The target was a co-chaperone DjlA N-terminal domain-containing protein.

Target sequence: MLTSRPFWDGIGGLAYAFAKADQNISPEEMRAFAEKIEKSFRHIPTNFPGRAEAILQLFYTLDYPPEKAYAEALQNLSTVKEEVRNYRFDILDVFRTVIGADGLLHPKEEEFLRRLDADLARISE

Starting nanobody, numbered sequentially along the chain: QVQLVESGGGLVQAGGSLRLSCAASGSTDRIFIMGWYRQAPGKQRELVAAITIFGTIEYADSVKGRFTLSRDNAKNTVYLQMNSLKPEDTAVYYCNVKRGKEYWGQGTQVTVSS

Every structure and binding outcome here was predicted by a model, and none was measured.

Step 1 combined T52N in the nanobody's CDR2 loop with K98R in CDR3, and the model found the result far less likely to bind. Thr52 had rested against the target's Phe89 and hydrogen-bonded to its Asp117, while Lys98 had formed a salt bridge with its Asp90. Both swaps were chemically mild, yet the variant could not be placed reliably, leaving no new contacts to explain the loss. The starting design remained the parent, the one on which the next edits were made.

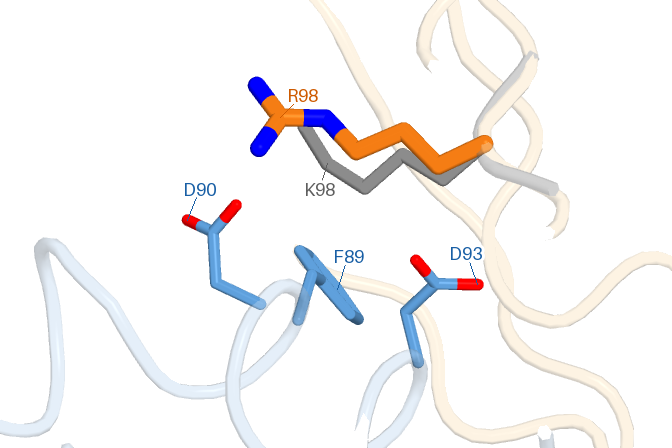
K98R overlaid on the parent's pose near target Phe89, Asp90 and Asp93, with the old side chain gray, the new one orange and target residues blue. Here and below, any dashes link polar atoms that lie close in one sampled model; the text follows the consensus of the predictions, so the two can differ.

Step 2 paired T52N with E58N, also in CDR2, and was expected to help. Asn52 kept the hydrogen bond to target Asp117. Asn58 traded glutamate's salt bridge with target Arg88 for hydrogen bonds to that residue and to the backbone of Arg85, and still lay against Phe89. An amide can donate as well as accept hydrogen bonds, which may have suited this spot better than a carboxylate. Both edits went into the new parent.

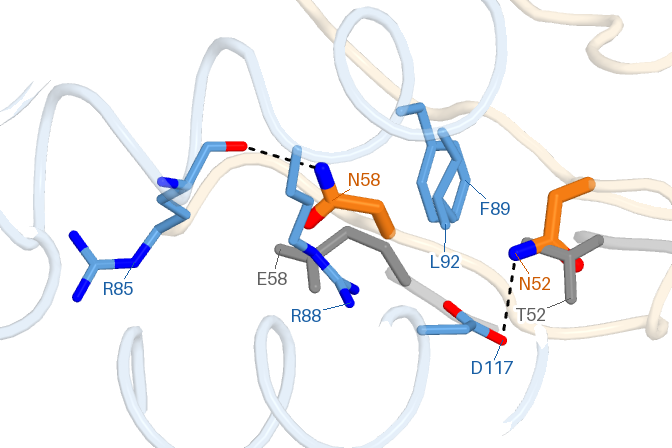
E58N and T52N with target Arg85, Arg88, Phe89 and Asp117.

Step 3 moved to CDR1 with F32I and I33D, which were expected to hurt badly. Phe32 had leaned on the target's Asp93 and Arg96, and Ile33 on its Phe89. No dependable complex emerged. Losing the ring may have left a gap, and aspartate would have brought a negative charge to a greasy contact near the target's acidic residues. The parent was kept.

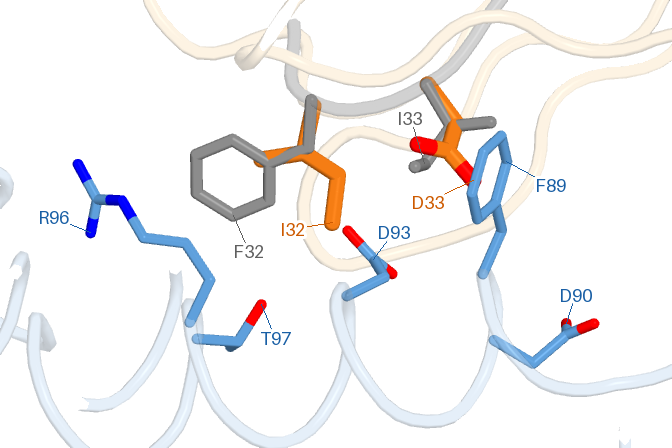
F32I and I33D overlaid on the parent's pose, beside target Phe89, Asp93 and Arg96.

Step 4 made K98R alone, and the design became more likely to bind, by the model. Arg98 retained the salt bridge to target Asp90 and the contact with Asp93. Nearby, the binder's Gly100 lost a backbone hydrogen bond to Asp93, but its Glu102 no longer sat close to the like charge of Asp90. Arginine's broad charged tip plausibly suited this acidic patch, and the edit was carried forward. The new parent differed from the step 1 variant only by E58N, so position 58 mattered greatly when Asn52 and Arg98 were present.

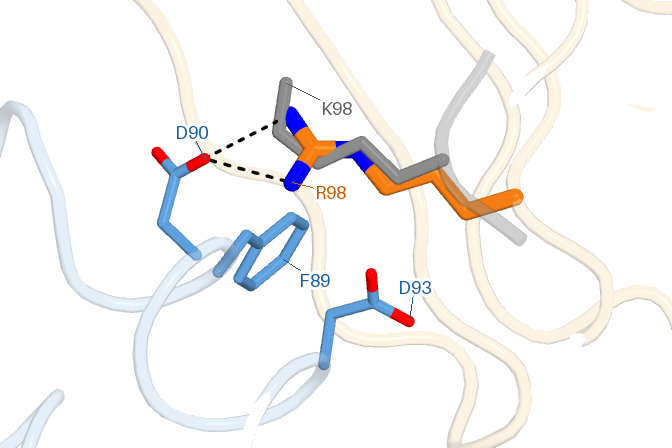
K98R with target Phe89, Asp90 and Asp93.

In step 5, N52D made binding much less likely in the model's view, and was dropped. Asn52 had touched target Phe89 and hydrogen-bonded to Asp117, whereas the variant had no trustworthy placement. Aspartate has nearly the shape of asparagine, so the probable trouble was a hydrogen-bond donor giving way to a negative charge right beside another.

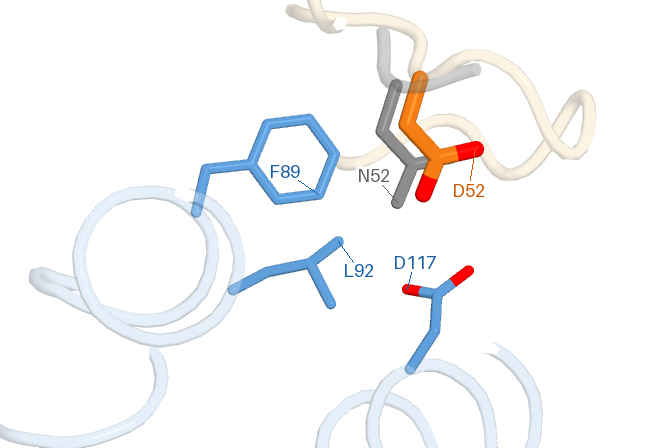
N52D with target Phe89, Leu92 and Asp117.

Step 6 brought F32I, F54L and T56D, together expected to do considerable harm. In the parent, Phe32 had nestled among target Leu92, Asp93, Arg96 and Leu113. In CDR2, Phe54 had covered target Leu113, Arg114 and Asp117, and Thr56 had hydrogen-bonded to Asp117. The model could not settle on a complex, and the set was discarded. The smaller side chains, the new acid near Asp117, or both could have been responsible.

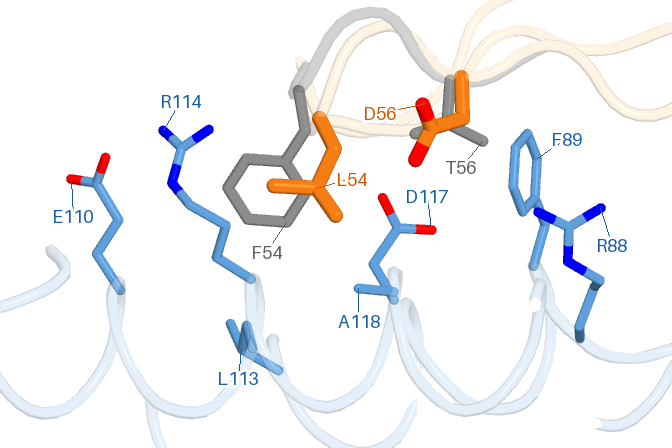
F54L and T56D superimposed on the parent's pose, near target Phe89, Leu113, Arg114 and Asp117.

Step 7 tried N58L, which left the nanobody far less likely to bind, by the model. Leucine still lay against target Arg88 and Phe89, but asparagine's hydrogen bonds to Arg88 and the Arg85 backbone were gone. The binder's framework residue Asp61 also lost its salt bridge to Arg85. Filling the space was apparently not enough here, and Asn58 stayed.

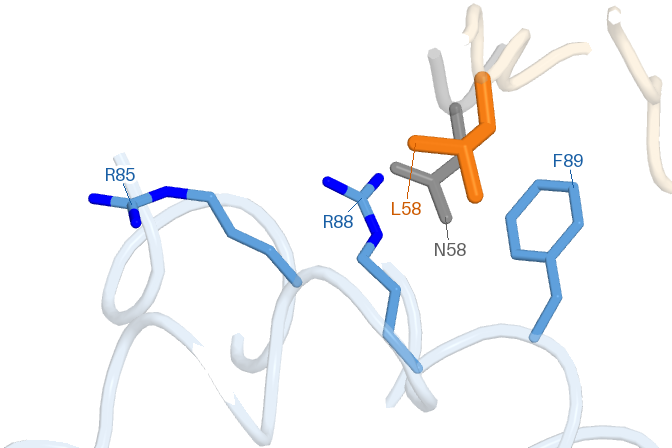
N58L with target Arg85, Arg88 and Phe89.

Step 8 changed CDR2 with N52R, F54Y and N58D, and was expected to hurt severely. The parent's residues had spanned the target from Arg85 and Phe89 to Asp117, but the variant's position was too uncertain to read contacts from. Arginine may have crowded position 52, and an aspartate side chain at 58 could not have donated a hydrogen bond to the target's backbone. The tyrosine's effect could not be separated out, and none of the edits was kept.

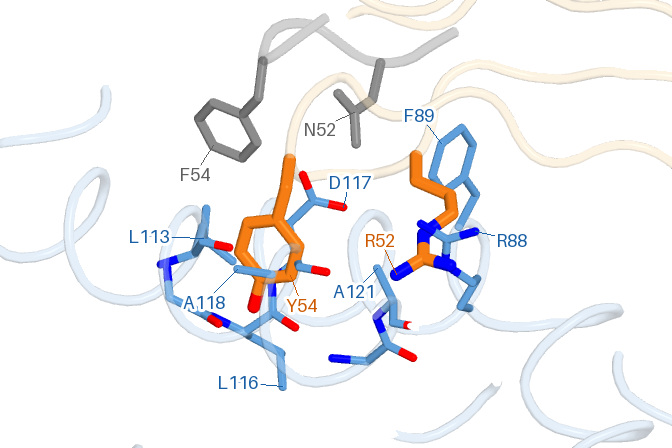
F54Y and N52R overlaid on the parent's pose, among target residues including Phe89, Leu113 and Asp117.

Step 9 joined F54W to the CDR3 edits R99Q and G100N, and the model judged binding more likely. Trp54 covered target Leu113, Arg114 and Asp117 as phenylalanine had, but with a larger ring system. Arg99 had made no lasting contact, while Gln99 hydrogen-bonded through its backbone to target Arg96. Gly100 had only grazed the target, and Asn100 found no steady partner. The gain may have come from broader packing, a shifted CDR3 backbone, or both. All three edits entered the parent.

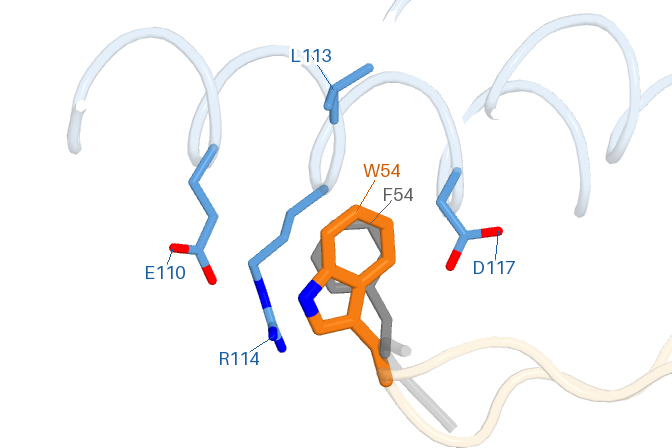
F54W with target Glu110, Leu113, Arg114 and Asp117.

Step 10 introduced W54Q and R98N, a pair expected to hurt a great deal. Trp54 had lain across the target's Leu113 and Arg114, and Arg98 by now formed salt bridges with both Asp90 and Asp93. With neutral amides replacing the large ring and the positive charge, no credible complex appeared, perhaps because two separate anchors had weakened at once. The parent stood.

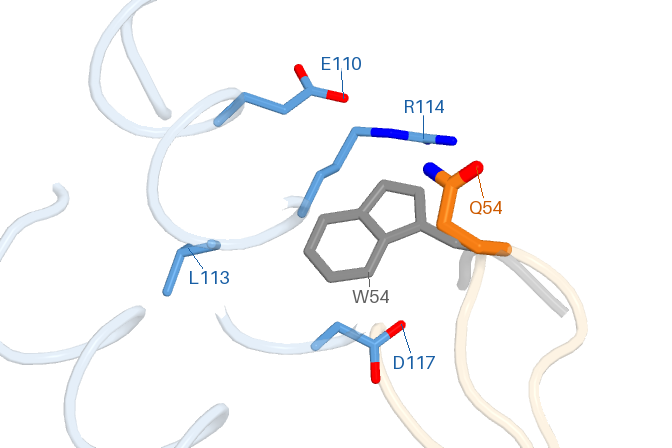
W54Q superimposed on the parent's pose, beside target Glu110, Leu113, Arg114 and Asp117.

With F32L, I33T and I51L, step 11 gave a design much less likely to bind, according to the model. Phe32 had contacted target Leu92, Asp93 and Arg96, and Ile33 had pressed against Phe89, which Ile51 only brushed. The variant could not be positioned with confidence and was set aside. Reduced hydrophobic bulk in CDR1 was a plausible cause, though an effect of Leu51 on loop shape could not be excluded.

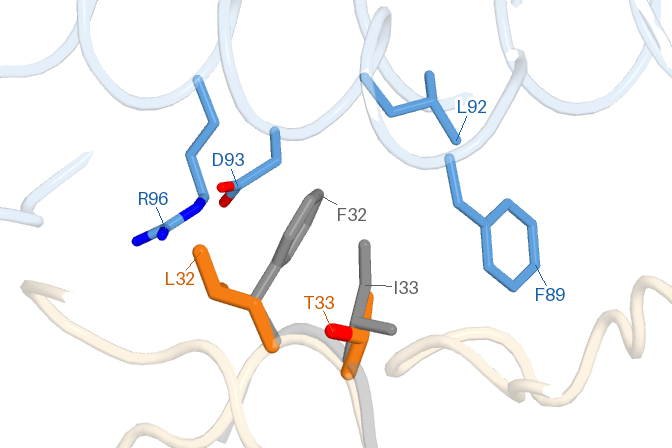
F32L and I33T overlaid on the parent's pose, with target Phe89, Leu92, Asp93 and Arg96.

Step 12 made R30L, N52L and R98N, and the expected harm was large. The nanobody shifted to a different pose. Position 52 left target Phe89 and Asp117 for Glu53, Ala54 and Gln57, while position 98 gave up its salt bridges for a hydrogen bond to target Arg51. Position 30 in CDR1 was marginal in both poses. The move probably reflected the loss of polar anchors at the original site, and the edits were rejected.

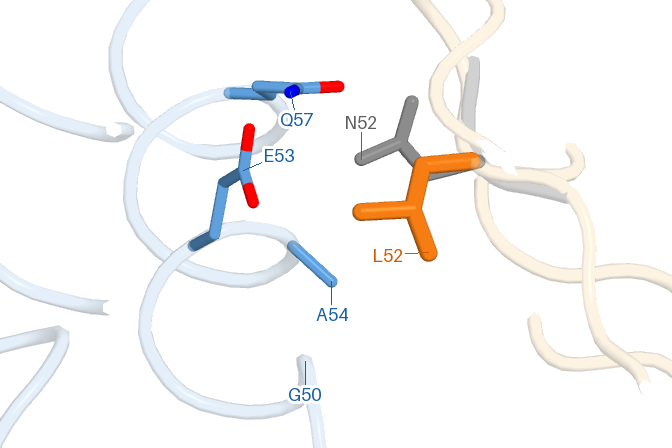
N52L with the parent laid onto the variant's pose, near target Glu53, Ala54 and Gln57.

Step 13 combined I33L, A50T and N58Y, making binding far less likely by the model. All three original residues had touched the target's Phe89, and Asn58 had also supplied hydrogen bonds to Arg85 and Arg88. The prediction offered no reliable arrangement for their replacements. Larger or differently branched side chains may have spoiled a close fit around the Phe89 ring, and the parent was retained.

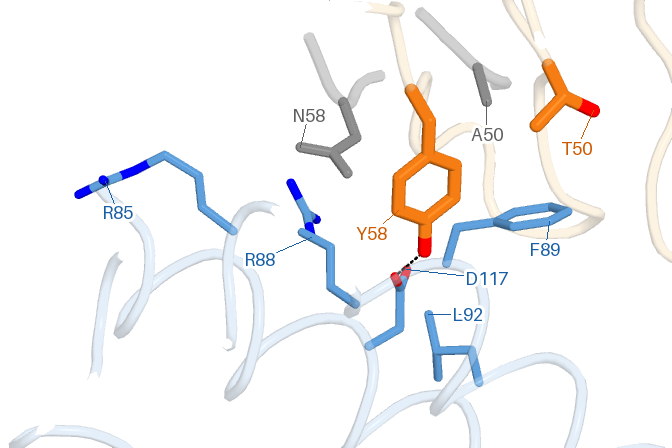
N58Y and A50T with target Arg85, Arg88 and Phe89.

Step 14 tested N52R by itself. It was expected to hurt greatly and was not kept. Asparagine had fitted against target Phe89 while bonding to Asp117, but the arginine variant found no convincing placement. A positive charge might seem a natural partner for Asp117, yet this result and that of N52D suggested a site suited to a compact, neutral hydrogen-bond donor.

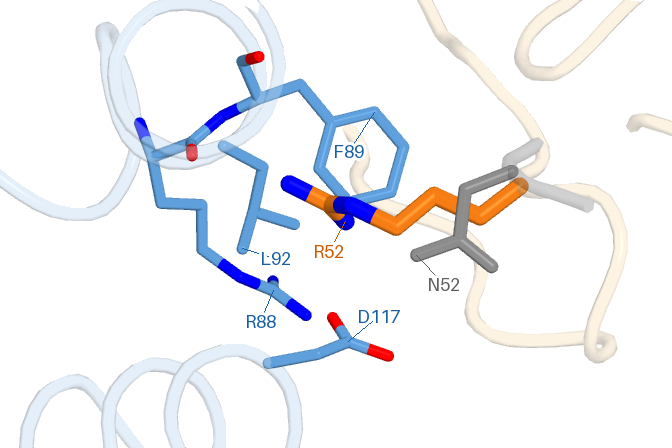
N52R overlaid on the parent's pose, near target Arg88, Phe89, Leu92 and Asp117.

Step 15 paired I51V with R98Y, and the model rated the design much less likely to bind. Val51, like isoleucine, only skimmed target Phe89. Tyr98 touched and hydrogen-bonded to target Asp93, but the salt bridges to Asp90 and Asp93 vanished. Elsewhere, the binder's Arg30 and Trp54 gained polar contacts with target Glu110, while its Ala50 and Thr56 came away from Phe89 and its Asn58 lost the Arg85 bond. The new contacts apparently could not make up for the missing charge and looser CDR2 fit, so the parent stayed.

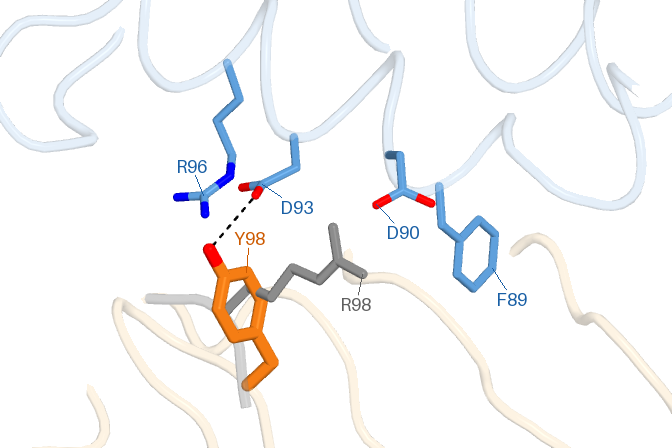
R98Y with target Phe89, Asp90, Asp93 and Arg96.

Step 16 enlarged two side chains with F32W and A50I, which were expected to hurt substantially. Trp32 stayed against target Leu92 and Arg96 and now hydrogen-bonded to Asp93, while Ile50 met Phe89 as alanine had. The binder's Arg98 lost its packing against Asp93. These modest differences did not explain so large a drop, though crowding was a possibility. Neither edit was adopted.

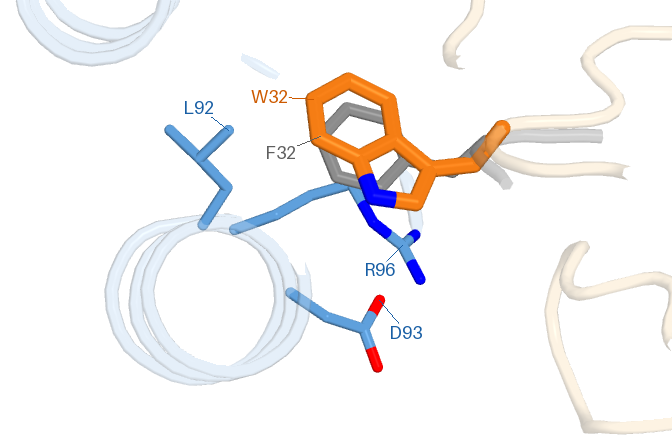
F32W with target Leu92, Asp93 and Arg96.

In step 17, W54Q alone made the nanobody far less likely to bind, by the model, and was discarded. Tryptophan had spread over target Leu113, Arg114 and Asp117, and with glutamine there was no well-defined complex. Because Arg98 was intact this time, replacing the ring was enough to do the damage, probably through lost hydrophobic packing.

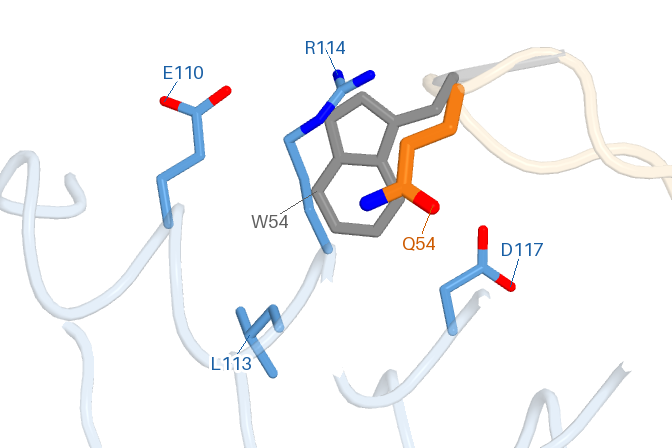
W54Q overlaid on the parent's pose, with target Glu110, Leu113, Arg114 and Asp117.

Step 18 made W54D, and it too was expected to hurt badly. The model again could not place the nanobody with any certainty. Besides giving up tryptophan's broad contact with target Leu113 and Arg114, aspartate would presumably have been repelled by the nearby Glu110 and Asp117. Trp54 remained.

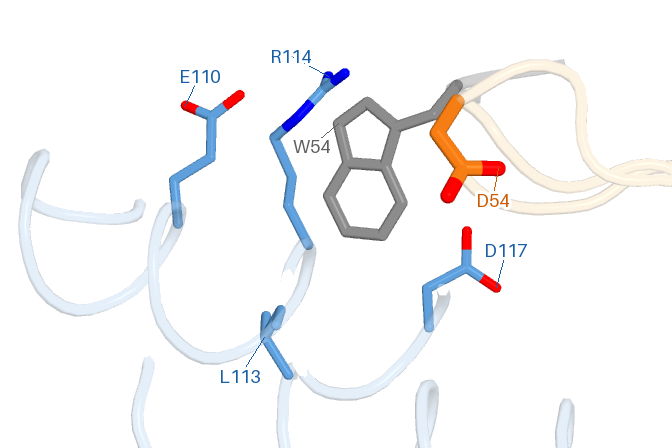
W54D superimposed on the parent's pose, near target Glu110, Leu113, Arg114 and Asp117.

The best design overall came from step 9 and carried T52N, F54W, E58N, K98R, R99Q and G100N. By the model, it was far more likely to bind than the starting nanobody, and its interface was predicted with confidence.

Final sequence: QVQLVESGGGLVQAGGSLRLSCAASGSTDRIFIMGWYRQAPGKQRELVAAINIWGTINYADSVKGRFTLSRDNAKNTVYLQMNSLKPEDTAVYYCNVRQNKEYWGQGTQVTVSS

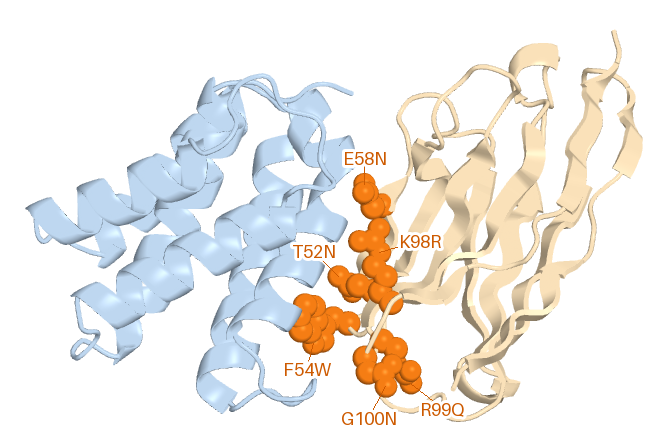
The whole final complex, with the target pale blue, the binder pale orange and the side chains that differ from the start as orange spheres.

Against this target, the predictions favored a binder that fitted closely around the target's Phe89 and paired with the charged residues on the surrounding helices. The binder's Ile33, Ala50, Asn52, Thr56 and Asn58 gathered around that ring. Small, neutral polar side chains did double duty there, with Asn52 and Thr56 hydrogen-bonding to target Asp117, and Asn58 to Arg88 and the Arg85 backbone. Aromatic rings supplied further packing: Phe32 against target Leu92, Asp93 and Arg96, and Trp54 across Leu113, Arg114 and Asp117. Position 98 did best with a positive charge facing target Asp90 and Asp93, preferably arginine once Asn58 was in place. The binder's Asp61 and the backbone of its Gln99 added links to target Arg85 and Arg96, respectively.

The clearest things to avoid, by these predictions, were aspartate or arginine at binder position 52, glutamine or aspartate in place of the ring at 54, and a purely hydrophobic side chain such as leucine at 58. Reshaping positions 32, 33 and 50 or removing the charge at 98 was also disfavored, though those edits were only ever tried alongside others.